# Mutating a minibinder against a Vagococcus DUF523 protein

A tryptophan on a loop is the landmark of this site on the DUF523 domain-containing protein from Vagococcus. The binder is a helical miniprotein of 87 residues. Every structure and binding outcome here is computed, and none comes from an assay.

Target sequence: MKKILYVAHCLLNPSAKLQSEEASLAAEDKLRKEVLIKAIEQDIHIAQLPCPEFTLYGPRRWGHVKDQFNNPFYKKHCVSILTPILDEMEAYYEEKSLFDIIGIIGVDGSPSCGVDCTYRSHCWMGEFSDRESPLEDDLASIRRVDEKGVFMAVLEEELKKRHLEIPLVGLYAPEKEKVLSLFDVE

Starting binder: GLEDRARALLRLMFAAIDEAMRTGDGERLRRRLRAALRKFGLDPDDEDAQRIVDAIVKNALRAKGRGSRAFQRVVQMLAMIIMLMNQ

A model of the two together, with the target as the first chain:
């Protein structure tokens, strides 16, 4: 039985993350490597999801919260780039004597790829100079919410439509055991 | 609550950033940012906190006012600090 693990694009290729002086947060990057090493050691074959943000905006994009992506245009883009991946998942899923898709790993906190949490703000817009309200108020309104990012919400909906029962798990350094439990042997 | 604490931290950090944009004193900015983090229970010696502070200092010294691209990167780094507070 061949085991397959789907991962958010940046978990395998963090060069696709927002360009900053660091590619990712240190704790997240450490957990990402641990997950990949465990998959390789257990002969679990890794399949990469497309990055919905990179495929629209490229490597010079700005940081966003969920509210900025939660629109019909971005959702349609997500469906479009997911369709060939969903077809691939369905092909594996229908051959259960040969293949076992053990899960799909997202990146908690991501506005697109969060599974169990993401960030929102109702005030995050506008110019940085000559503002009527201080930037401090807008930044302070950023909140962690227990919601999927837009890409993972679309993926979950499309999986349900195809009757594909595959676990979605968020990689989240403060709660590392939820993603590591995918590698537990019974 | 957490939003009120975040606003207080951000007011300290913006005051320090505005000063550094006028004076060009990056070492003083670094000290003020680290002190602000410590005051609000964040570890300024945390690897991610250090990287974010370094990015703020670098971009604040490059900024030609709050409308510049360098200032946009400062705001992005401050958003990352607020996300760390929300963990």
């Amino acid at each position: 039985m061949k085991k397959i693990l789907y991962v958010a694009h940046c978990l395998l290729n963090p060069s696709a993350k927002l360009q900053s002086e660091e590619a990712s947060l240190a704790a997240e990057d450490k957990l990402r490597k641990e997950v990949l090493i465990k998959a390789i050691e257990q002969d679990i074959h890794i399949a990469q999801l497309p990055c919905p943000e990179f495929t629209l905006y490229g490597p010079r994009r700005w940081g966003h919260v969920k509210d900025q992506f939660n629109n019909p245009f971005y959702k349609k883009h997500c469906v479009s780039i997911l369709t060939p991946i969903l077809d691939e998942m369905e092909a594996y899923y229908e051959e259960k004597s040969l293949f076992d898709i053990i899960g799909i790993i997202g990146v908690d906190g991501s506005p697109s790829c969060g599974v169990d949490c993401t960030y929102r703000s109702h005030c995050w817009m506008g110019e940085f100079s000559d503002r009527e309200s201080p930037l401090e108020d807008d930044l302070a309104s950023i909140r962690r919410v227990d919601e999927k990012g837009v890409f993972m919400a679309v993926l979950e909906e499309e999986l349900k439509k195809r009757h594909l029962e595959i676990p979605l798990v968020g990689l989240y350094a403060p709660e590392k055991e939820k993603v590591l439990s995918l590698f537990d042997v019974e | 609550g957490l939003e009120d604490r975040a606003r207080a931290l951000l007011r300290l950090m913006f005051a320090a950033i505005d000063e550094a944009m006028r004076t060009g004193d990056g070492e003083r900015l670094r000290r003020r940012l680290r002190a602000a983090l410590r005051k609000f229970g964040l570890d300024p010696d945390d690897e991610d906190a250090q990287r974010i502070v370094d990015a703020i200092v670098k971009n604040a010294l490059r900024a030609k006012g709050r409308g510049s691209r360098a200032f946009q990167r400062v705001v992005q780094m401050l958003a990352m600090i607020i996300m760390l507070m929300n963990q």

That tryptophan, target Trp62, meets the binder's helix 4. Binder helices 1 and 4 share a target helix carrying Leu135, Glu136 and Leu139, while binder helix 3 lies along target Glu21 to Ala26. Each mutant is built on and compared with the working design, meaning the best binder so far.

## Phenylalanine 14 to leucine, methionine 77 to glutamine

Binder Phe14, in helix 1, rests against target Leu135, Glu136 and Leu139, while Met77 in helix 4 grazes target Ser20. The mutant is predicted to bind more tightly and becomes the working design. Leu14 keeps the first two contacts, Gln77 meets target Glu22, and binder Arg11 gains a salt bridge to target Glu136. Either mutation could be responsible.

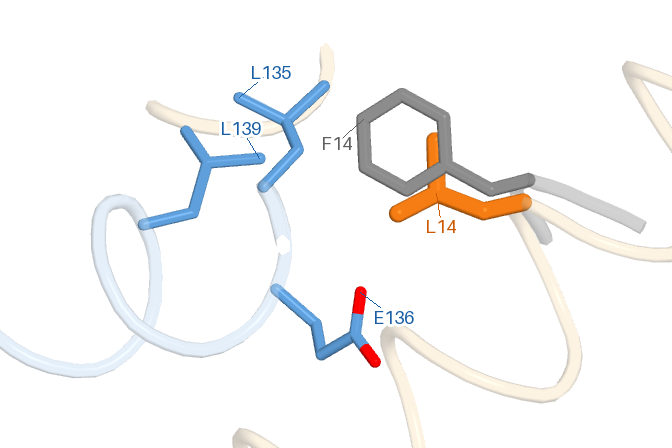
Phenylalanine 14 to leucine, with the old side chain gray, the new one orange, and target Leu135, Glu136 and Leu139 blue. In every panel, a dashed line is a polar contact in that particular model; a bond that most other predictions lack is treated as absent in the text.

## Glutamine 50 to aspartate

Binder Gln50, in helix 3, makes no lasting contact with the target. Predicted binding is essentially unchanged, and the working design keeps glutamine. Aspartate finds no partner either, which probably explains why the added charge matters little.

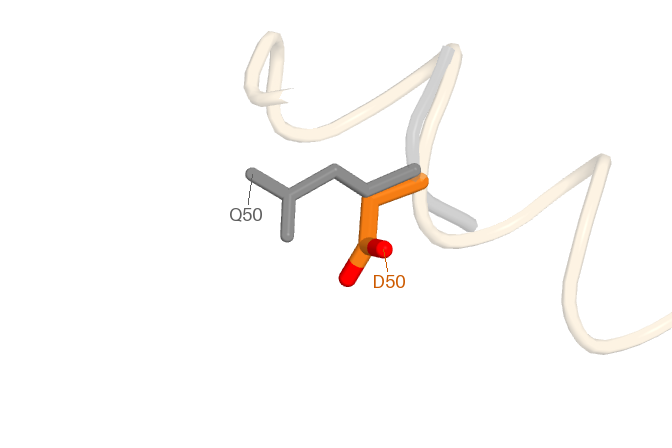
Glutamine 50 to aspartate, with no target residue near enough to draw.

## Arginine 51 to leucine, leucine 78 to lysine

In helix 3, binder Arg51 hydrogen-bonds to the backbone of target Glu21 and Ser24. In helix 4, Leu78 sits against target Leu139. Predicted binding is sharply reduced, and the model cannot place the binder reliably. Leucine's side chain cannot make those hydrogen bonds, and lysine brings charge to a hydrophobic contact, so both may hurt.

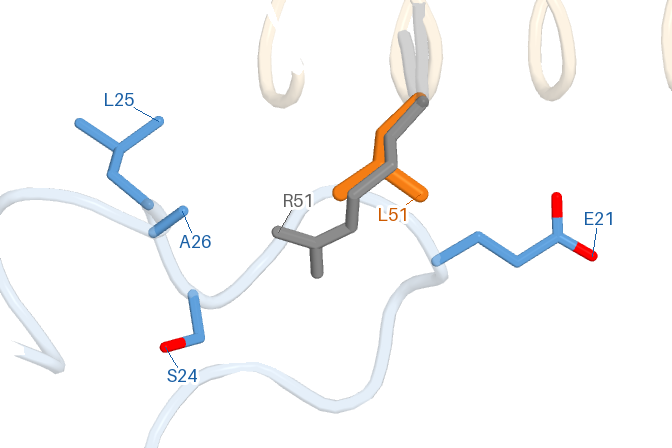
Arginine 51 to leucine, overlaid on the working design's pose beside target Glu21, Ser24, Leu25 and Ala26.

## Leucine 14 to lysine

Binder Leu14 touches target Leu135 and Glu136. This mutant is predicted to bind more weakly. Lysine keeps only Glu136, and binder Arg11 loses its salt bridge to that residue. Despite the nearby acid, the position seems to prefer a hydrophobic side chain that covers the target leucine.

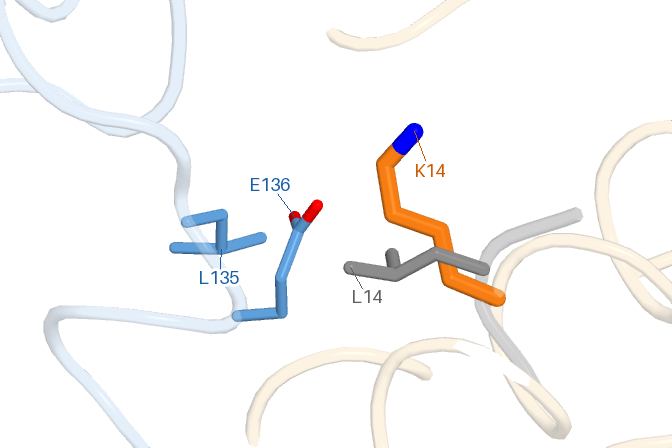
Leucine 14 to lysine, with target Leu135 and Glu136.

## Arginine 66 to tyrosine

Arg66, in a binder loop, just brushes target Ser129 and Leu135. By the model, the mutant is less likely to bind. Tyrosine makes similarly faint contact with target Phe128 and Ser129, and the contacts offer no clear explanation.

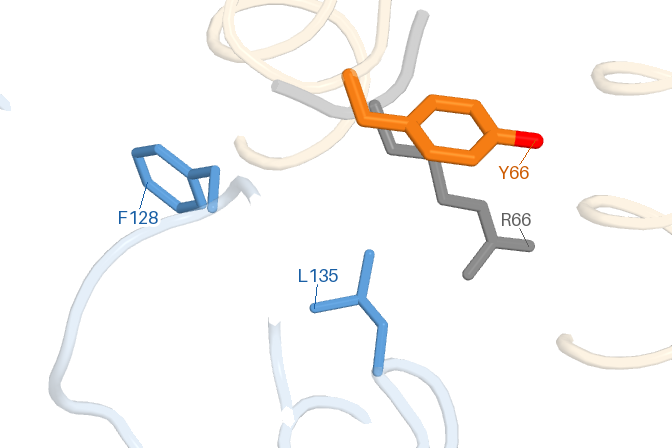
Arginine 66 to tyrosine, with target Phe128 and Leu135.

## Arginine 11 to lysine, glutamine 72 to methionine, methionine 80 to histidine

Binder Arg11 pairs with target Glu136 from helix 1. On helix 4, Gln72 touches target Trp62, and Met80 touches target Glu22 and Leu25. Together the mutations reduce predicted binding. Met72 stays on the tryptophan, but Lys11 lacks the salt bridge and His80 hardly reaches Glu22. Either loss could contribute.

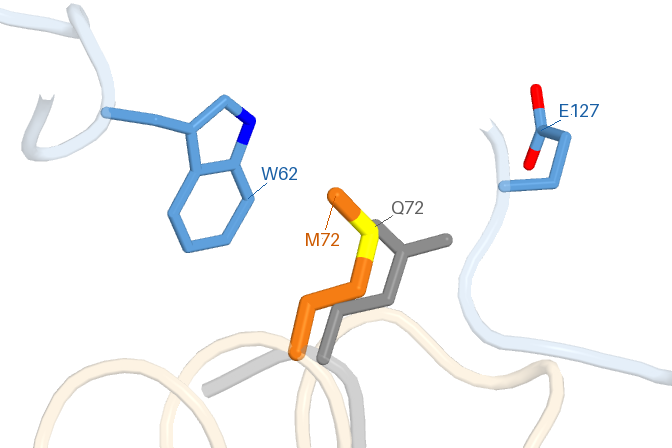
Glutamine 72 to methionine, with target Trp62 and Glu127.

## Aspartate 48 to methionine

Binder Asp48, in helix 3, lies against target Leu25 and Ala26 and hydrogen-bonds to the Ala26 backbone. The model predicts weaker binding for the mutant. Methionine touches target Glu22 and Leu25 without that bond, and binder Arg51 loses both its bonds to the target backbone. Aspartate may organize this small polar network.

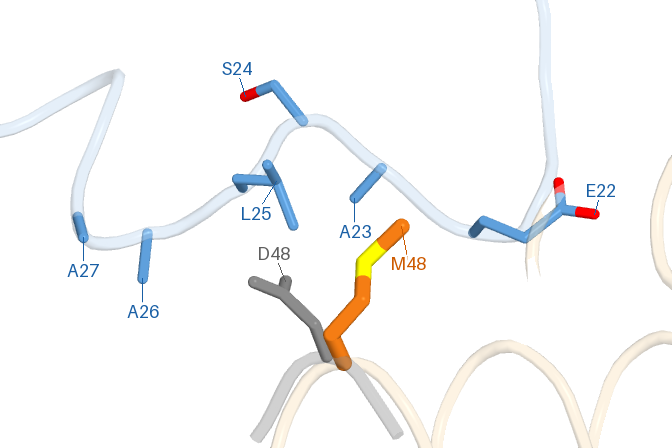
Aspartate 48 to methionine, with target Glu22 through Ala27.

## Glutamate 47 to arginine

Next door, binder Glu47 contacts target Ala26. Reversing its charge reduces predicted binding. Arginine still reaches Ala26, but contacts elsewhere drop away, including binder Met80 with target Leu25. A small shift of the binder is possible, though the local contact explains nothing.

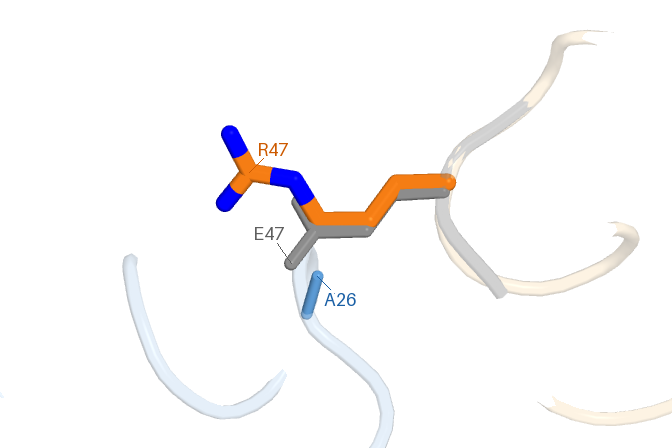
Glutamate 47 to arginine, with target Ala26.

## Leucine 78 to arginine

Binder Leu78 makes a hydrophobic contact with target Leu139. The mutant is predicted to bind far more weakly, with no dependable bound arrangement. Burying a long, charged side chain here is probably costly, which suggests that the earlier lysine could have been damaging by itself.

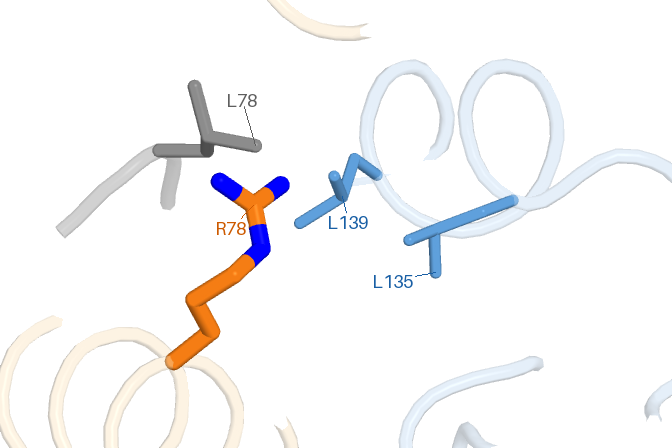
Leucine 78 to arginine, overlaid on the working design's pose beside target Leu135 and Leu139.

## Arginine 73 to isoleucine

Binder Arg73, in helix 4, lies against target Trp62. With isoleucine, the design is less likely to bind, by the model. The new side chain holds no consistent contact, and binder Gln76 stops packing against target Gly63. A short, branched residue probably cannot reach the tryptophan.

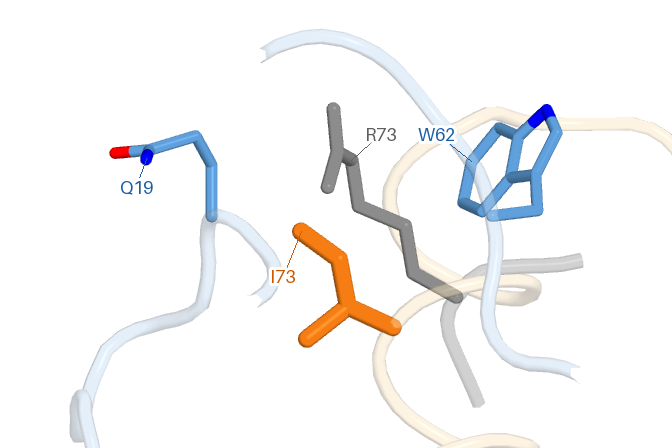
Arginine 73 to isoleucine, with target Gln19 and Trp62.

## Alanine 49 to isoleucine, aspartate 54 to serine, arginine 73 to tyrosine

Binder Ala49 and Asp54, in helix 3, have no regular target partners, while Arg73 touches target Trp62. Predicted binding is improved, and all three mutations enter the working design. Ile49 and Ser54 remain out of contact, and Tyr73 keeps the tryptophan. Tyrosine, like arginine, has reach and a flat group suited to an indole ring, but its share of the gain is not isolated.

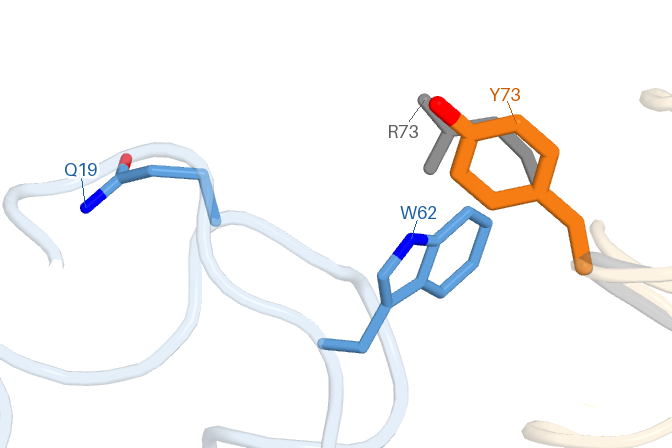
Arginine 73 to tyrosine, with target Gln19 and Trp62.

## Leucine 78 to tyrosine, isoleucine 82 to leucine

Binder Leu78 presses on target Leu139, and Ile82, a turn along helix 4, skims target Leu139 and Ile142. Predicted binding falls steeply, and no convincing complex emerges. Tyrosine may be too bulky or polar, which would fit the other mutants at position 78, although Leu82 could contribute.

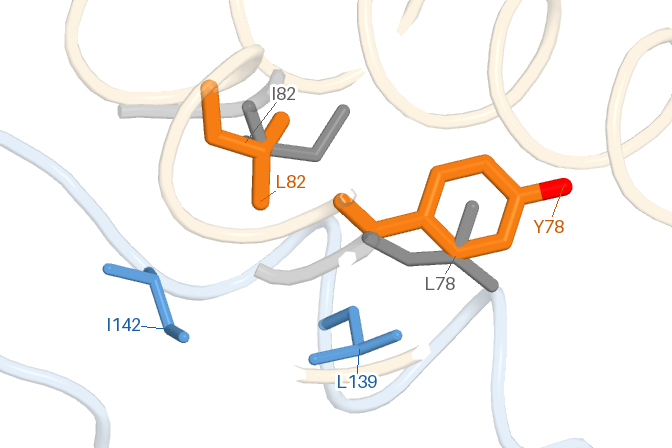
Leucine 78 to tyrosine and isoleucine 82 to leucine, overlaid on the working design's pose beside target Leu139 and Ile142.

## Glutamine 87 to leucine

The binder's last residue, Gln87, touches target Pro174. The mutant is predicted to bind more weakly. Leucine keeps that contact and adds target Tyr172, while binder Gln76 loses its packing on target Gly63. The cause is unclear, and extra local contact evidently does not guarantee a better prediction.

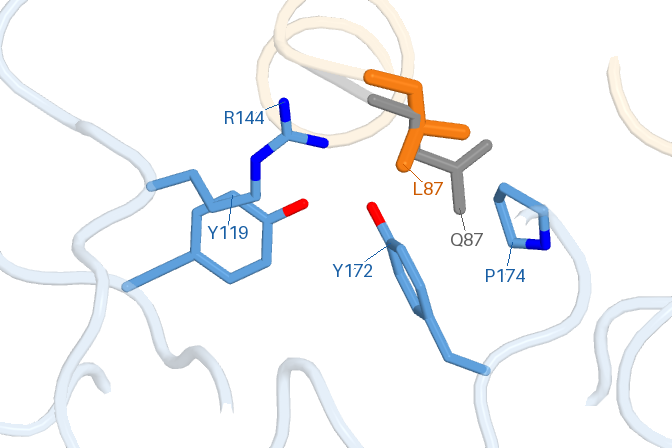
Glutamine 87 to leucine, with target Tyr119, Arg144, Tyr172 and Pro174.

## Asparagine 86 to glutamine

At the end of helix 4, binder Asn86 only grazes target Tyr119, Ile142, Arg143 and Arg144. This mutant is predicted to bind more tightly and becomes the working design. Glutamine hydrogen-bonds to the backbone of Ile142 and Arg144 and lies against both arginines, while its own backbone also bonds to Arg144. One extra methylene apparently brings the amide within reach of the target strand.

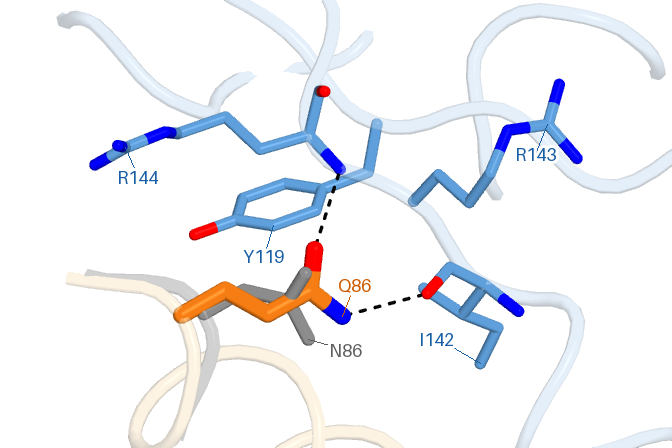
Asparagine 86 to glutamine, with target Tyr119, Ile142, Arg143 and Arg144.

## Phenylalanine 71 to leucine

Binder Phe71, in helix 4, covers target Leu135. Predicted binding is reduced. Leu71 makes no stable contact, and binder Leu14 also lets go of Leu135. The smaller side chain seems unable to span the gap, although it is still hydrophobic.

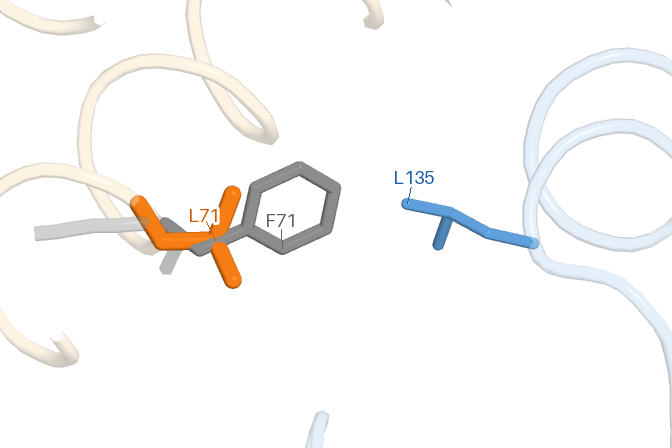
Phenylalanine 71 to leucine, with target Leu135.

## Methionine 80 to phenylalanine

Binder Met80 now rests on target Glu22. By the model, the mutant is far less likely to bind. Phenylalanine finds no lasting partner, and binder Arg51 and Ile52 lose contacts with target Glu21 and Glu22, respectively. Histidine also made little contact here, so a flexible chain may fit better than a rigid ring.

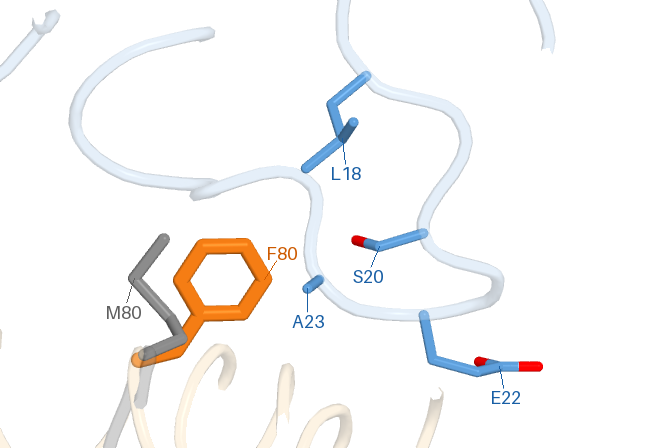
Methionine 80 to phenylalanine, with target Leu18, Ser20, Glu22 and Ala23.

## Arginine 11 to asparagine, glutamine 72 to methionine, methionine 83 to asparagine

Binder Arg11 pairs with target Glu136, and binder Gln72 touches target Trp62 while hydrogen-bonding to Glu127. Binder Met83, in helix 4, sits against target Tyr119 and Ile142, with a backbone hydrogen bond to the tyrosine. Predicted binding is greatly reduced, leaving the binder's placement uncertain. A salt bridge, a hydrogen bond and hydrophobic packing may all be lost at once, so no single mutation can be blamed.

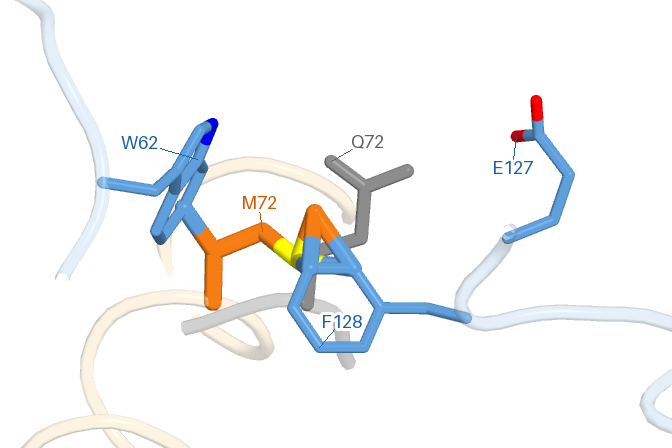
Glutamine 72 to methionine, with target Trp62, Glu127 and Phe128.

## Glutamate 47 to aspartate, arginine 66 to glutamate, glutamine 77 to asparagine

Binder Glu47 and Gln77 touch target Ala26 and Glu22, respectively, and binder Arg66 brushes target Ser129 and Leu135. The mutant is predicted to bind much more weakly. Asp47 and Asn77 scarcely reach their partners, Glu66 only skims Ser129, and binder Arg11 loses its salt bridge. Shorter side chains and added negative charge near an acidic site could both play a part.

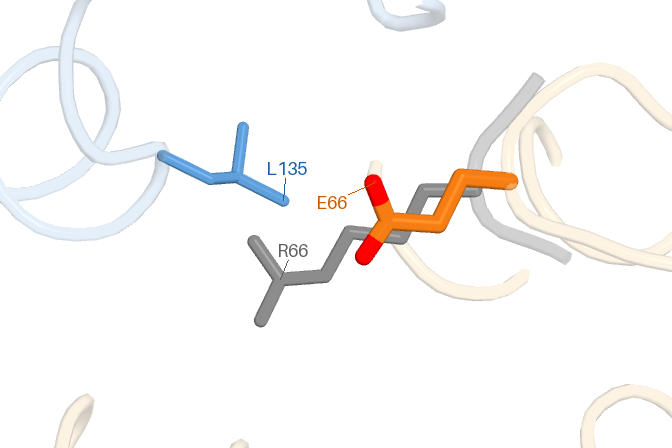
Arginine 66 to glutamate, with target Leu135.

## What this target wants from a binder

The best design overall is: GLEDRARALLRLMLAAIDEAMRTGDGERLRRRLRAALRKFGLDPDDEDIQRIVSAIVKNALRAKGRGSRAFQYVVQQLAMIIMLMQQ

It carries Leu14, Ile49, Ser54, Tyr73, Gln77 and Gln86. It is predicted to bind far more tightly than the starting binder, with a confidently modelled interface.

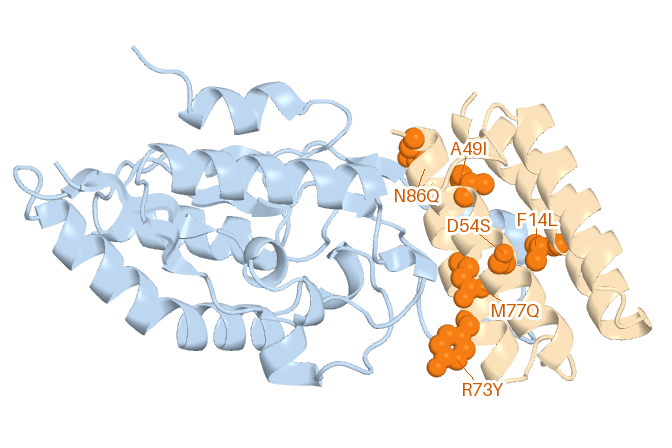
The final complex, with the target pale blue, the binder pale orange and the mutated side chains as orange spheres.

The predictions favor well-fitted hydrophobic cover for target Leu135 and Leu139, supplied by binder Leu10, Leu14, Phe71 and especially Leu78. Beside that patch, they favor binder Arg11 pairing with target Glu136. Target Trp62 appears to suit a long side chain with a flat group at binder position 73, such as tyrosine or arginine. Binder Gln72 and Met83 also look worth keeping, though neither is mutated alone.

Along target Glu21 to Ala26, the model favors binder Asp48 and Arg51 bonding to the backbone, with Glu47, Gln77 and a flexible Met80 alongside. At target Ile142 to Arg144, it favors an amide with glutamine's reach at binder position 86.

On the binder, the predictions argue against positive charge at positions 14, 47 and 78, rings at 80 and probably 78, tyrosine at 66, leucine at 87, and shortening side chains that must reach across to the target.